The antibody Fv covered a mostly helical surface of L-rhamnose mutarotase, where glutamates and glutamines lay among aromatic and small nonpolar side chains, and it extended onto a neighbouring loop. All structures and outcomes described here were computed rather than measured, with each mutation judged from the predicted interface of its complex.

Target sequence: MKRKAFLIESKPGLSEEYKKRHNPIWPELKQELKKHGVCNYSIFLHENSESLFGYFEVEDEALFEKLGESEVMQQWWGYMTEVLVCESDQSLKAKEEMLSEVFHLD

Starting Fv: VH: EVQLVQSGAEVKKPGSSVKVSCKASGYTFSRYNYSWVRQAPGQGLEWMGEIFPYFDTTYYAQKFQGRVTITADESTSTAYMELSSLRSEDTAVYYCARSLLAYQALKYWGQGTLVTVSS VL: NFMLTQPHSVSESPGKTVTISCTRSSGSIDPDGVQWYQQRPGSAPTTVIYRGDKRMSGVPDRFSGSIDSSSNSASLTISGLKTEDEADYYCQSYDKSLRALVFGGGTKLTVL

In silico complex, binder last:
């Protein structure tokens, strides 16, 4: 089991819409995430900065890497760029920073 | 398997309208975007617009704004493109294609519908 | 607003390699945002390359896509040319400010 974390940022004033879109996520997206071994997935909002911290675990990194080829996952990423800060004004990709693990307690 | 099947060829007079259908199968219709692309004889591909049926949102190329209407019917898994005030230069093959928001790639194409505008 | 410029035609002999260019006129080319379509006469286009360098299922590995950020261009490379590769080829990107797809003018490939 590998632990992963990321940092993204909602567009100003759009963190509530971000939350709304995840409650619930699409049934097809939930199925794809589980099929690719994703579990223990939580996203936390820091309201003052509108930063969002995601944490999840993967059973198999090779299987998880195939998630990027899922058309449902790709459609979801595109859908979410409406409320997320992207890499540039022309980019269709949300700005995402993968975080390093500095502590773990079983 | 992903399939997009379009309605048959049409012959129209100038000033009339045409409505082309695109029936999708093999997946959840409303989760994806559908683009319409046309090609006049001997010419290149020209994007007309798209619809995301899940939110019933449409986007049109500036050239066709006001003449094109793109709609979808989830109950029949069918997208439609209607072009009004037809002119002879609207003679073309009209394609539907399934696109994705993330990369705006047209991965699956319909067979095309020839629309001929002549007096 | 940007344009995608392709050569009008290219030709090459069977078994050889051809490269078709696609140059973006303004703004940076998106390395994940370029598609390539093949269209044989009388047929609908089919997607051969998406996201710059990904082959669609069933497309031979002799087709490859690449991006050159320094020349602001994409390329479709076809090695081991066969007569069935004779077709029109279109590149495509997305203009986010216009929310519109942009096609290149197309390239007629002749295999002599």

Numbering is sequential along each chain and follows no antibody scheme. Binder residues carry HC or LC, for heavy or light chain, and unprefixed residues belong to the target.

In the starting design, CDR-H3 lay along the helix bearing E71, Q74, Q75 and Y79, with HC R98, HC K107 and HC Y108 gathered around E71. CDR-H1 reached W26, E28, E71 and Q75, while CDR-H2 met W26 and Y79. CDR-L3 covered the loop from Q90 to L92.

## Variant 1: HC 31 and 32

HC R31->I/Y32->F was predicted to improve binding and became the current lead. In CDR-H1, HC I31 gave up the arginine's salt bridge to E28, but kept the packing against W26 and E28 and the backbone hydrogen bond to Q75, and added V72. HC F32 met V72 and Q75 as well as E71, the tyrosine's only partner. Nonpolar cover for V72 may have outweighed the lost charge pair, though neither mutation could be credited alone.

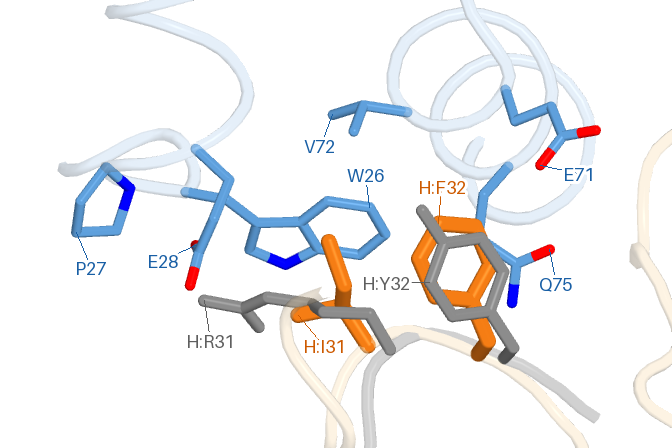
HC R31->I/Y32->F beside W26, E28, E71, V72 and Q75, with old side chains gray, new ones orange and target residues blue. These views use one predicted model apiece and draw its polar contacts as dashes; the text follows the consensus of the predictions, so the two can differ.

## Variant 2: HC 32 and 52

HC F32->Y/F52->V came out behind the current lead in the prediction. The restored tyrosine touched only E71, and the valine in CDR-H2 lost the contacts that HC F52 had made with W26 and Y79. HC Y108 also let go of E71. Reduced packing at either mutated site could have been responsible.

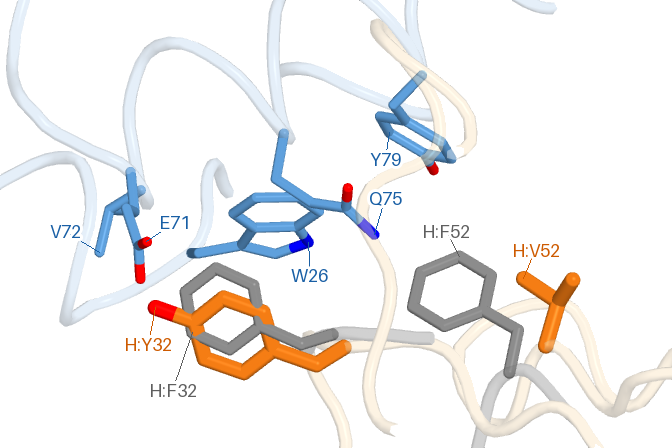
HC F32->Y/F52->V with W26, E71, V72, Q75 and Y79.

## Variant 3: HC 56 and LC 28

HC D56->G/LC S28->E left predicted binding about the same and was not kept. Neither position, in CDR-H2 and CDR-L1 respectively, made steady contact with the target before or after, which probably explained the tolerance to altered charge.

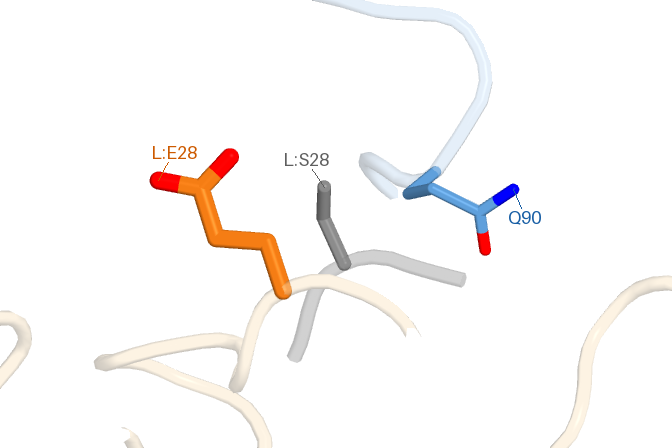
LC S28->E shown with Q90.

## Variant 4: LC 28

LC S28->G made no appreciable difference in the prediction, and the lead stood. Like the serine, the glycine had no lasting partner on the target, so removing the side chain apparently cost the interface nothing.

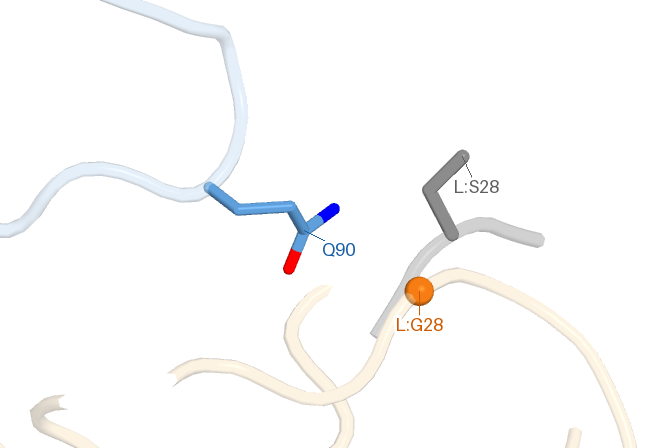
LC S28->G shown with Q90.

## Variant 5: HC 99

HC S99->L was predicted to stabilize the complex and was carried forward. Both side chains only grazed Q75 from this CDR-H3 position. Nearby, HC Q104 gained contact with L92, while HC L100 lost Q75. Leucine may have adjusted how the loop sat, since its own target contact did not explain the gain.

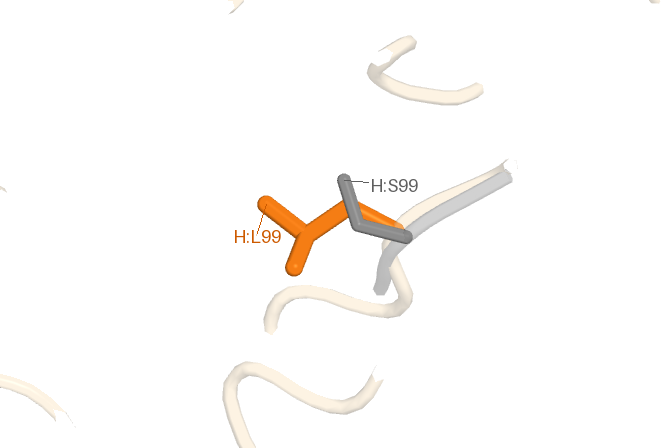
HC S99->L, with no target residue near enough to be drawn.

## Variant 6: LC 96

LC K96->S was predicted to impair binding. In the current lead, this CDR-L3 lysine hydrogen-bonded to the backbone of D89 and S91 and rested against L92, whereas serine made no steady contact. HC Y103 also lost a hydrogen bond to Q74, although HC L100 gained packing on Q74 and Q75. Lysine probably suited the site because its long chain could deliver an amino group to the loop's carbonyls.

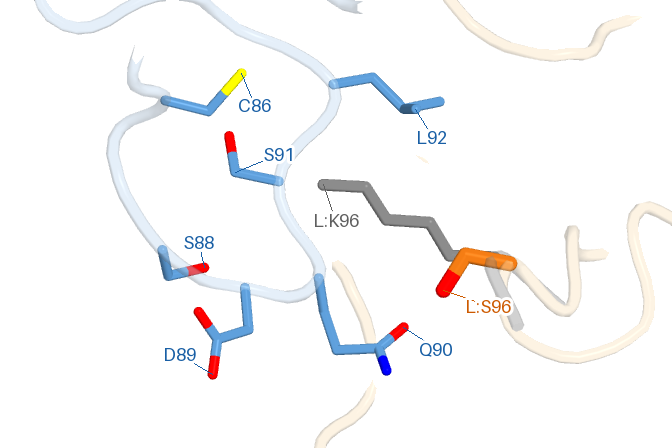
LC K96->S beside the target loop containing D89, Q90, S91 and L92.

## Variant 7: HC 98

With HC R98->Y, the design fell behind in the prediction. The salt bridge from the base of CDR-H3 to E71 became a hydrogen bond from a neutral side chain. The carboxylate thus kept a partner, but seemed better served here by a positive charge.

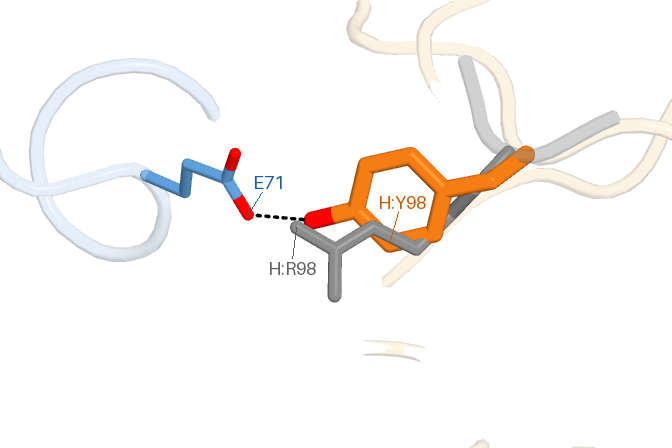
HC R98->Y next to E71.

## Variant 8: HC 31 and 32

HC I31->Y/F32->Y was predicted to destabilize the complex severely. Both tyrosines kept most of the earlier contacts, including the backbone hydrogen bond from HC 31 to Q75, but neither packed against V72. This again suggested that V72 favored nonpolar neighbours, and the added bulk may also have fitted poorly. The penalty could not be divided between the two mutations.

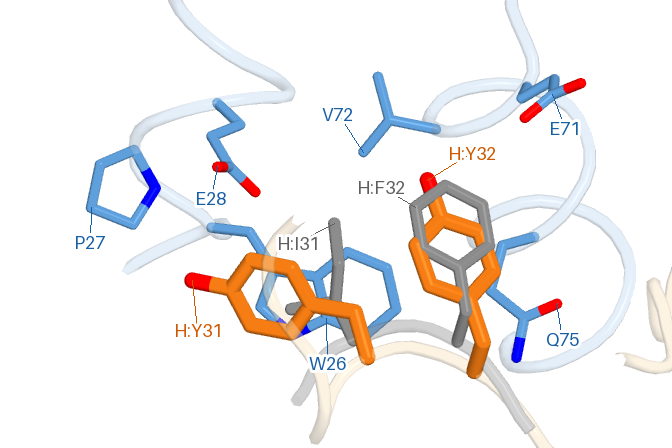
HC I31->Y/F32->Y among W26, E28, E71, V72 and Q75.

## Variant 9: HC 99

HC L99->Y came out behind in the prediction. Tyrosine, like leucine, only brushed Q75, but the binder shifted on the target. HC F52 lost W26 and Y79, and HC Y103 lost its hydrogen bond to Q74, while HC S30 found E28 and LC R51 found L92. The ring was perhaps too large for a position that seemed to influence how the binder was seated.

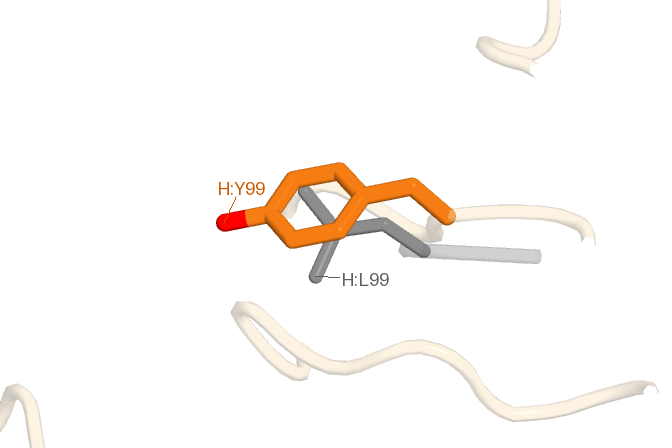
HC L99->Y, with no target residue within drawing range.

## Variant 10: LC 28

LC S28->E, now made alone, had little effect on predicted binding and was set aside. Serine and glutamate each made only glancing contact with Q90, consistent with a position at the rim of the interface.

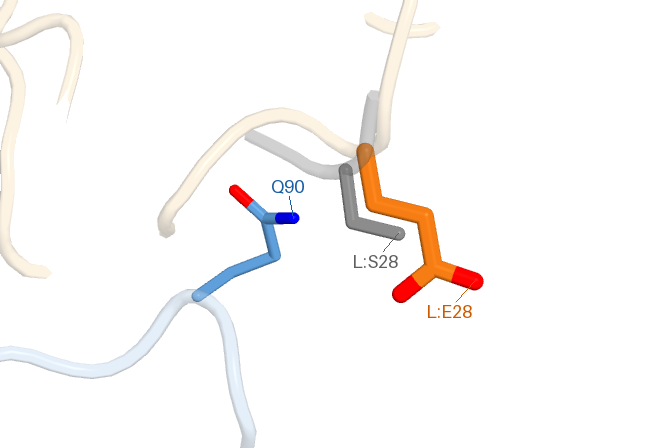
LC S28->E near Q90.

## Variant 11: LC 28

LC S28->K came out level with the current lead in the prediction and was not adopted. The faint contact with Q90 disappeared, while LC K96 picked up packing on that residue. With glycine, glutamate and lysine all tolerated, neither size nor charge appeared to matter much here.

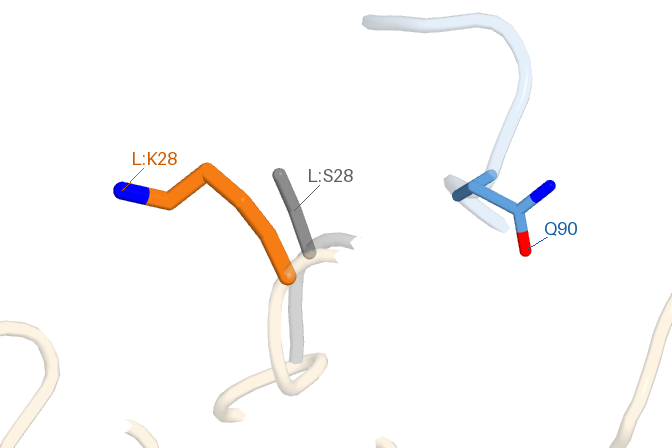
LC S28->K shown with Q90.

## Variant 12: HC 52 and 108

HC F52->V/Y108->R was predicted to impair binding. Arginine formed a salt bridge with E71 in place of the tyrosine's hydrogen bond and packing, but valine again failed to engage W26 and Y79. HC Y54 traded W26 for Y79, and the hydrogen bonds from HC N33 to Q75 and from LC K96 to S91 were lost. The valine, shared with variant 2, was a plausible cause, although it was never tested alone.

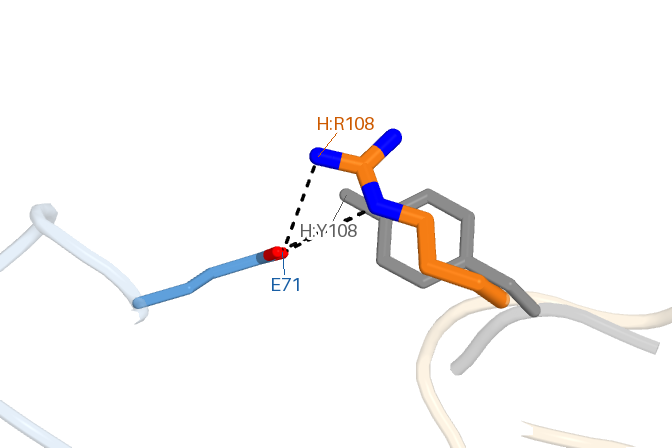
HC Y108->R next to E71.

## Variant 13: HC 107

After HC K107->L, predicted binding was essentially unchanged, and the lead kept its lysine. Leucine gave up a salt bridge and scarcely reached E71. HC Y103 lost its hydrogen bond to Q74, while HC L100 settled against Q74 and Q75. This charge pair seemed more dispensable than the one made by HC R98.

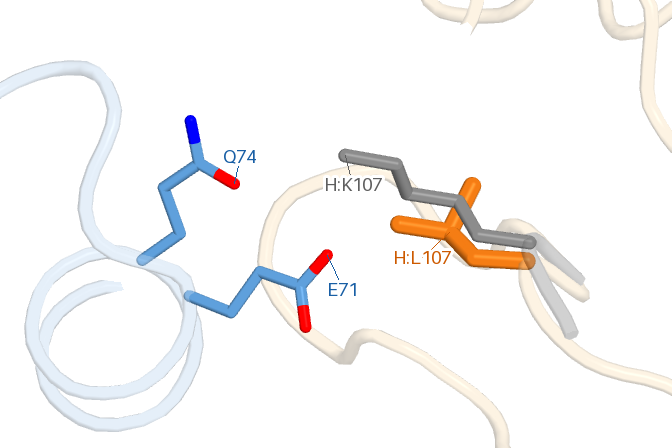
HC K107->L with E71 and Q74.

## Variant 14: LC 94

LC Y94->V was predicted to destabilize the complex. The CDR-L3 tyrosine had lain against L92, a contact the shorter valine did not maintain, and LC K96 lost its hydrogen bonds to the backbone of D89 and S91. The ring may therefore have both covered L92 and helped align the lysine with the target loop.

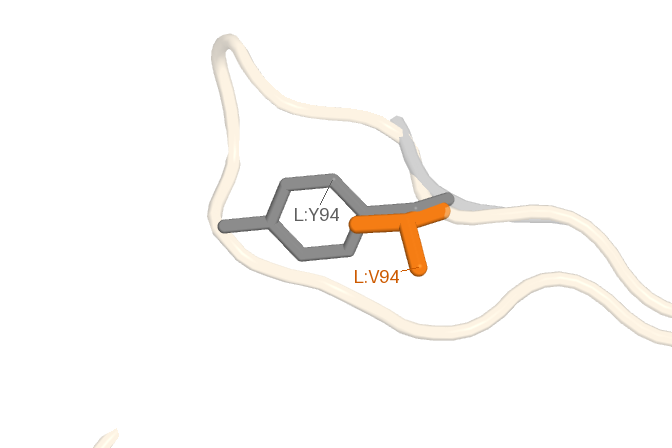
LC Y94->V, with the old binder laid onto the new pose and no target residue close enough to be drawn.

## Variant 15: HC 52

HC F52->D put the design behind in the prediction. Aspartate retained neither of the phenylalanine's contacts with W26 and Y79. This single mutation isolated the position, and suggested that a short, charged side chain was a poor substitute for a ring beside these two aromatics.

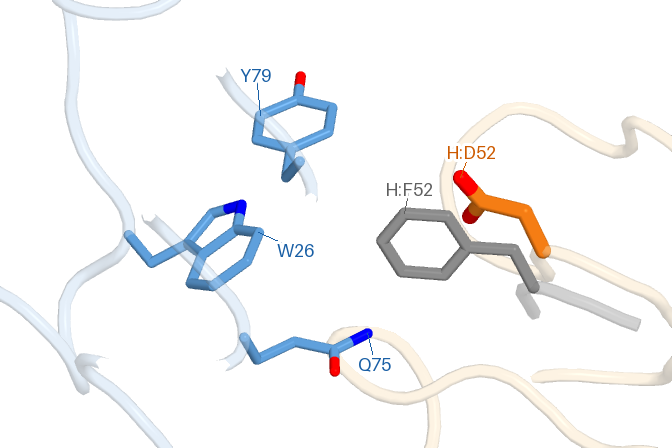
HC F52->D with W26, Q75 and Y79.

## Variant 16: HC 55

HC F55->T was predicted to improve binding greatly and gave the new lead. The CDR-H2 phenylalanine had packed against Y79. Threonine hardly touched it, but HC Y54 now did so firmly enough to pack there. Elsewhere LC K96 gained Q90, and HC Y103 lost its hydrogen bond to Q74. The smaller residue may have made room for its neighbour, though the contacts did not account for so large a gain.

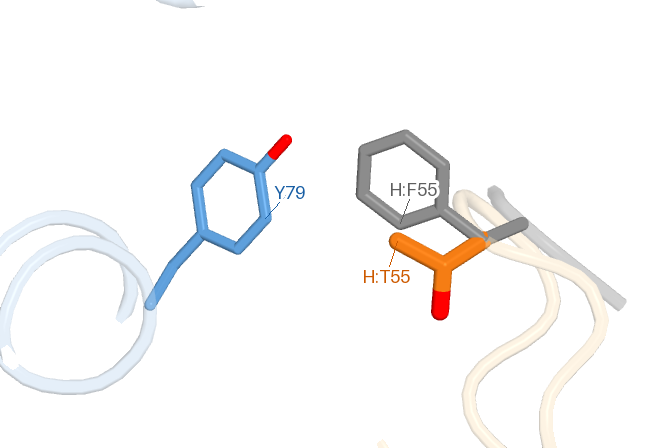
HC F55->T beside Y79.

## Variant 17: HC 52 and LC 94

HC F52->K/LC Y94->F came out far behind the current lead in the prediction. HC K52 exchanged packing on Y79 for a salt bridge with E82. LC F94 stayed against L92, although LC K96 lost that contact. Removing the HC 52 ring was the likelier cause, given the other substitutions there, but a role for the missing LC 94 hydroxyl could not be excluded.

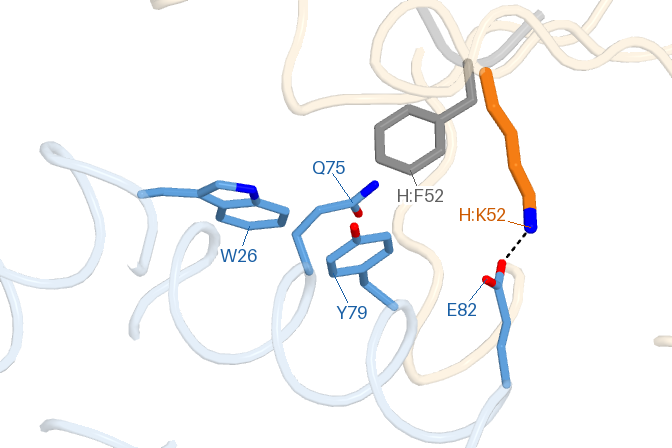
HC F52->K with W26, Q75, Y79 and E82.

## Variant 18: HC 108

HC Y108->H was predicted to leave the complex about as stable as before and was not retained. At the end of CDR-H3, histidine reproduced both the hydrogen bond and the packing with E71, so either polar ring appeared adequate.

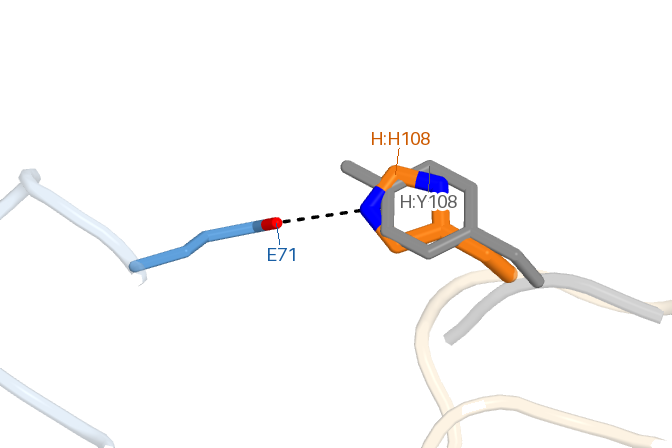
HC Y108->H next to E71.

## What the predictions favored

The best design overall was variant 16, which carried HC R31->I/Y32->F/F55->T/S99->L. It came out far ahead of the start in the prediction, with a confidently modelled interface.

Final Fv: VH: EVQLVQSGAEVKKPGSSVKVSCKASGYTFSIFNYSWVRQAPGQGLEWMGEIFPYTDTTYYAQKFQGRVTITADESTSTAYMELSSLRSEDTAVYYCARLLLAYQALKYWGQGTLVTVSS VL: NFMLTQPHSVSESPGKTVTISCTRSSGSIDPDGVQWYQQRPGSAPTTVIYRGDKRMSGVPDRFSGSIDSSSNSASLTISGLKTEDEADYYCQSYDKSLRALVFGGGTKLTVL

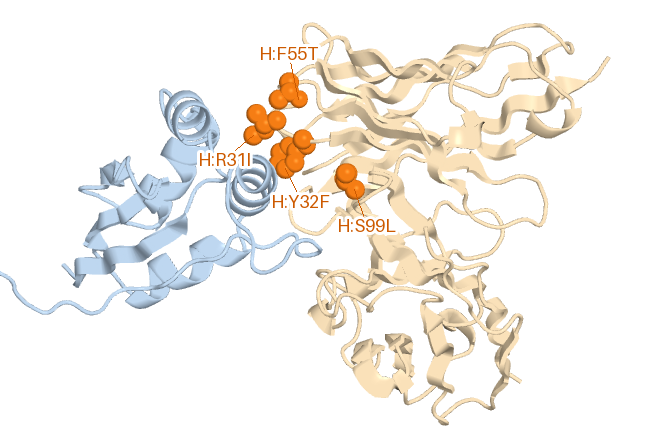
The whole final complex, with the target pale blue, the binder pale orange and the side chains that differ from the start as orange spheres.

On the helical surface, the predictions favored isoleucine and phenylalanine together at HC 31 and 32 to cover V72, and phenylalanine at HC 52 against Y79. They preferred the smaller threonine to phenylalanine at HC 55, and leucine to either serine or tyrosine at HC 99. Around E71, they favored arginine at HC 98, accepted tyrosine or histidine at HC 108, and did not require a charge at HC 107. Q75 was held by hydrogen bonds from HC N33 and the backbones of HC I31 and HC L101, although HC 33 and 101 were never varied. On the loop from D89 to L92, the preferred partners were a ring at LC 94 and a long hydrogen-bond donor, lysine, at LC 96.

The predictions disfavored paired tyrosines at HC 31 and 32, small or charged residues at HC 52, and shortened side chains at LC 94 or 96, while changes at LC 28 offered nothing. Variants that gained a salt bridge while losing aromatic packing fell behind, which suggested that close nonpolar fit should take priority over extra charge pairs on this surface.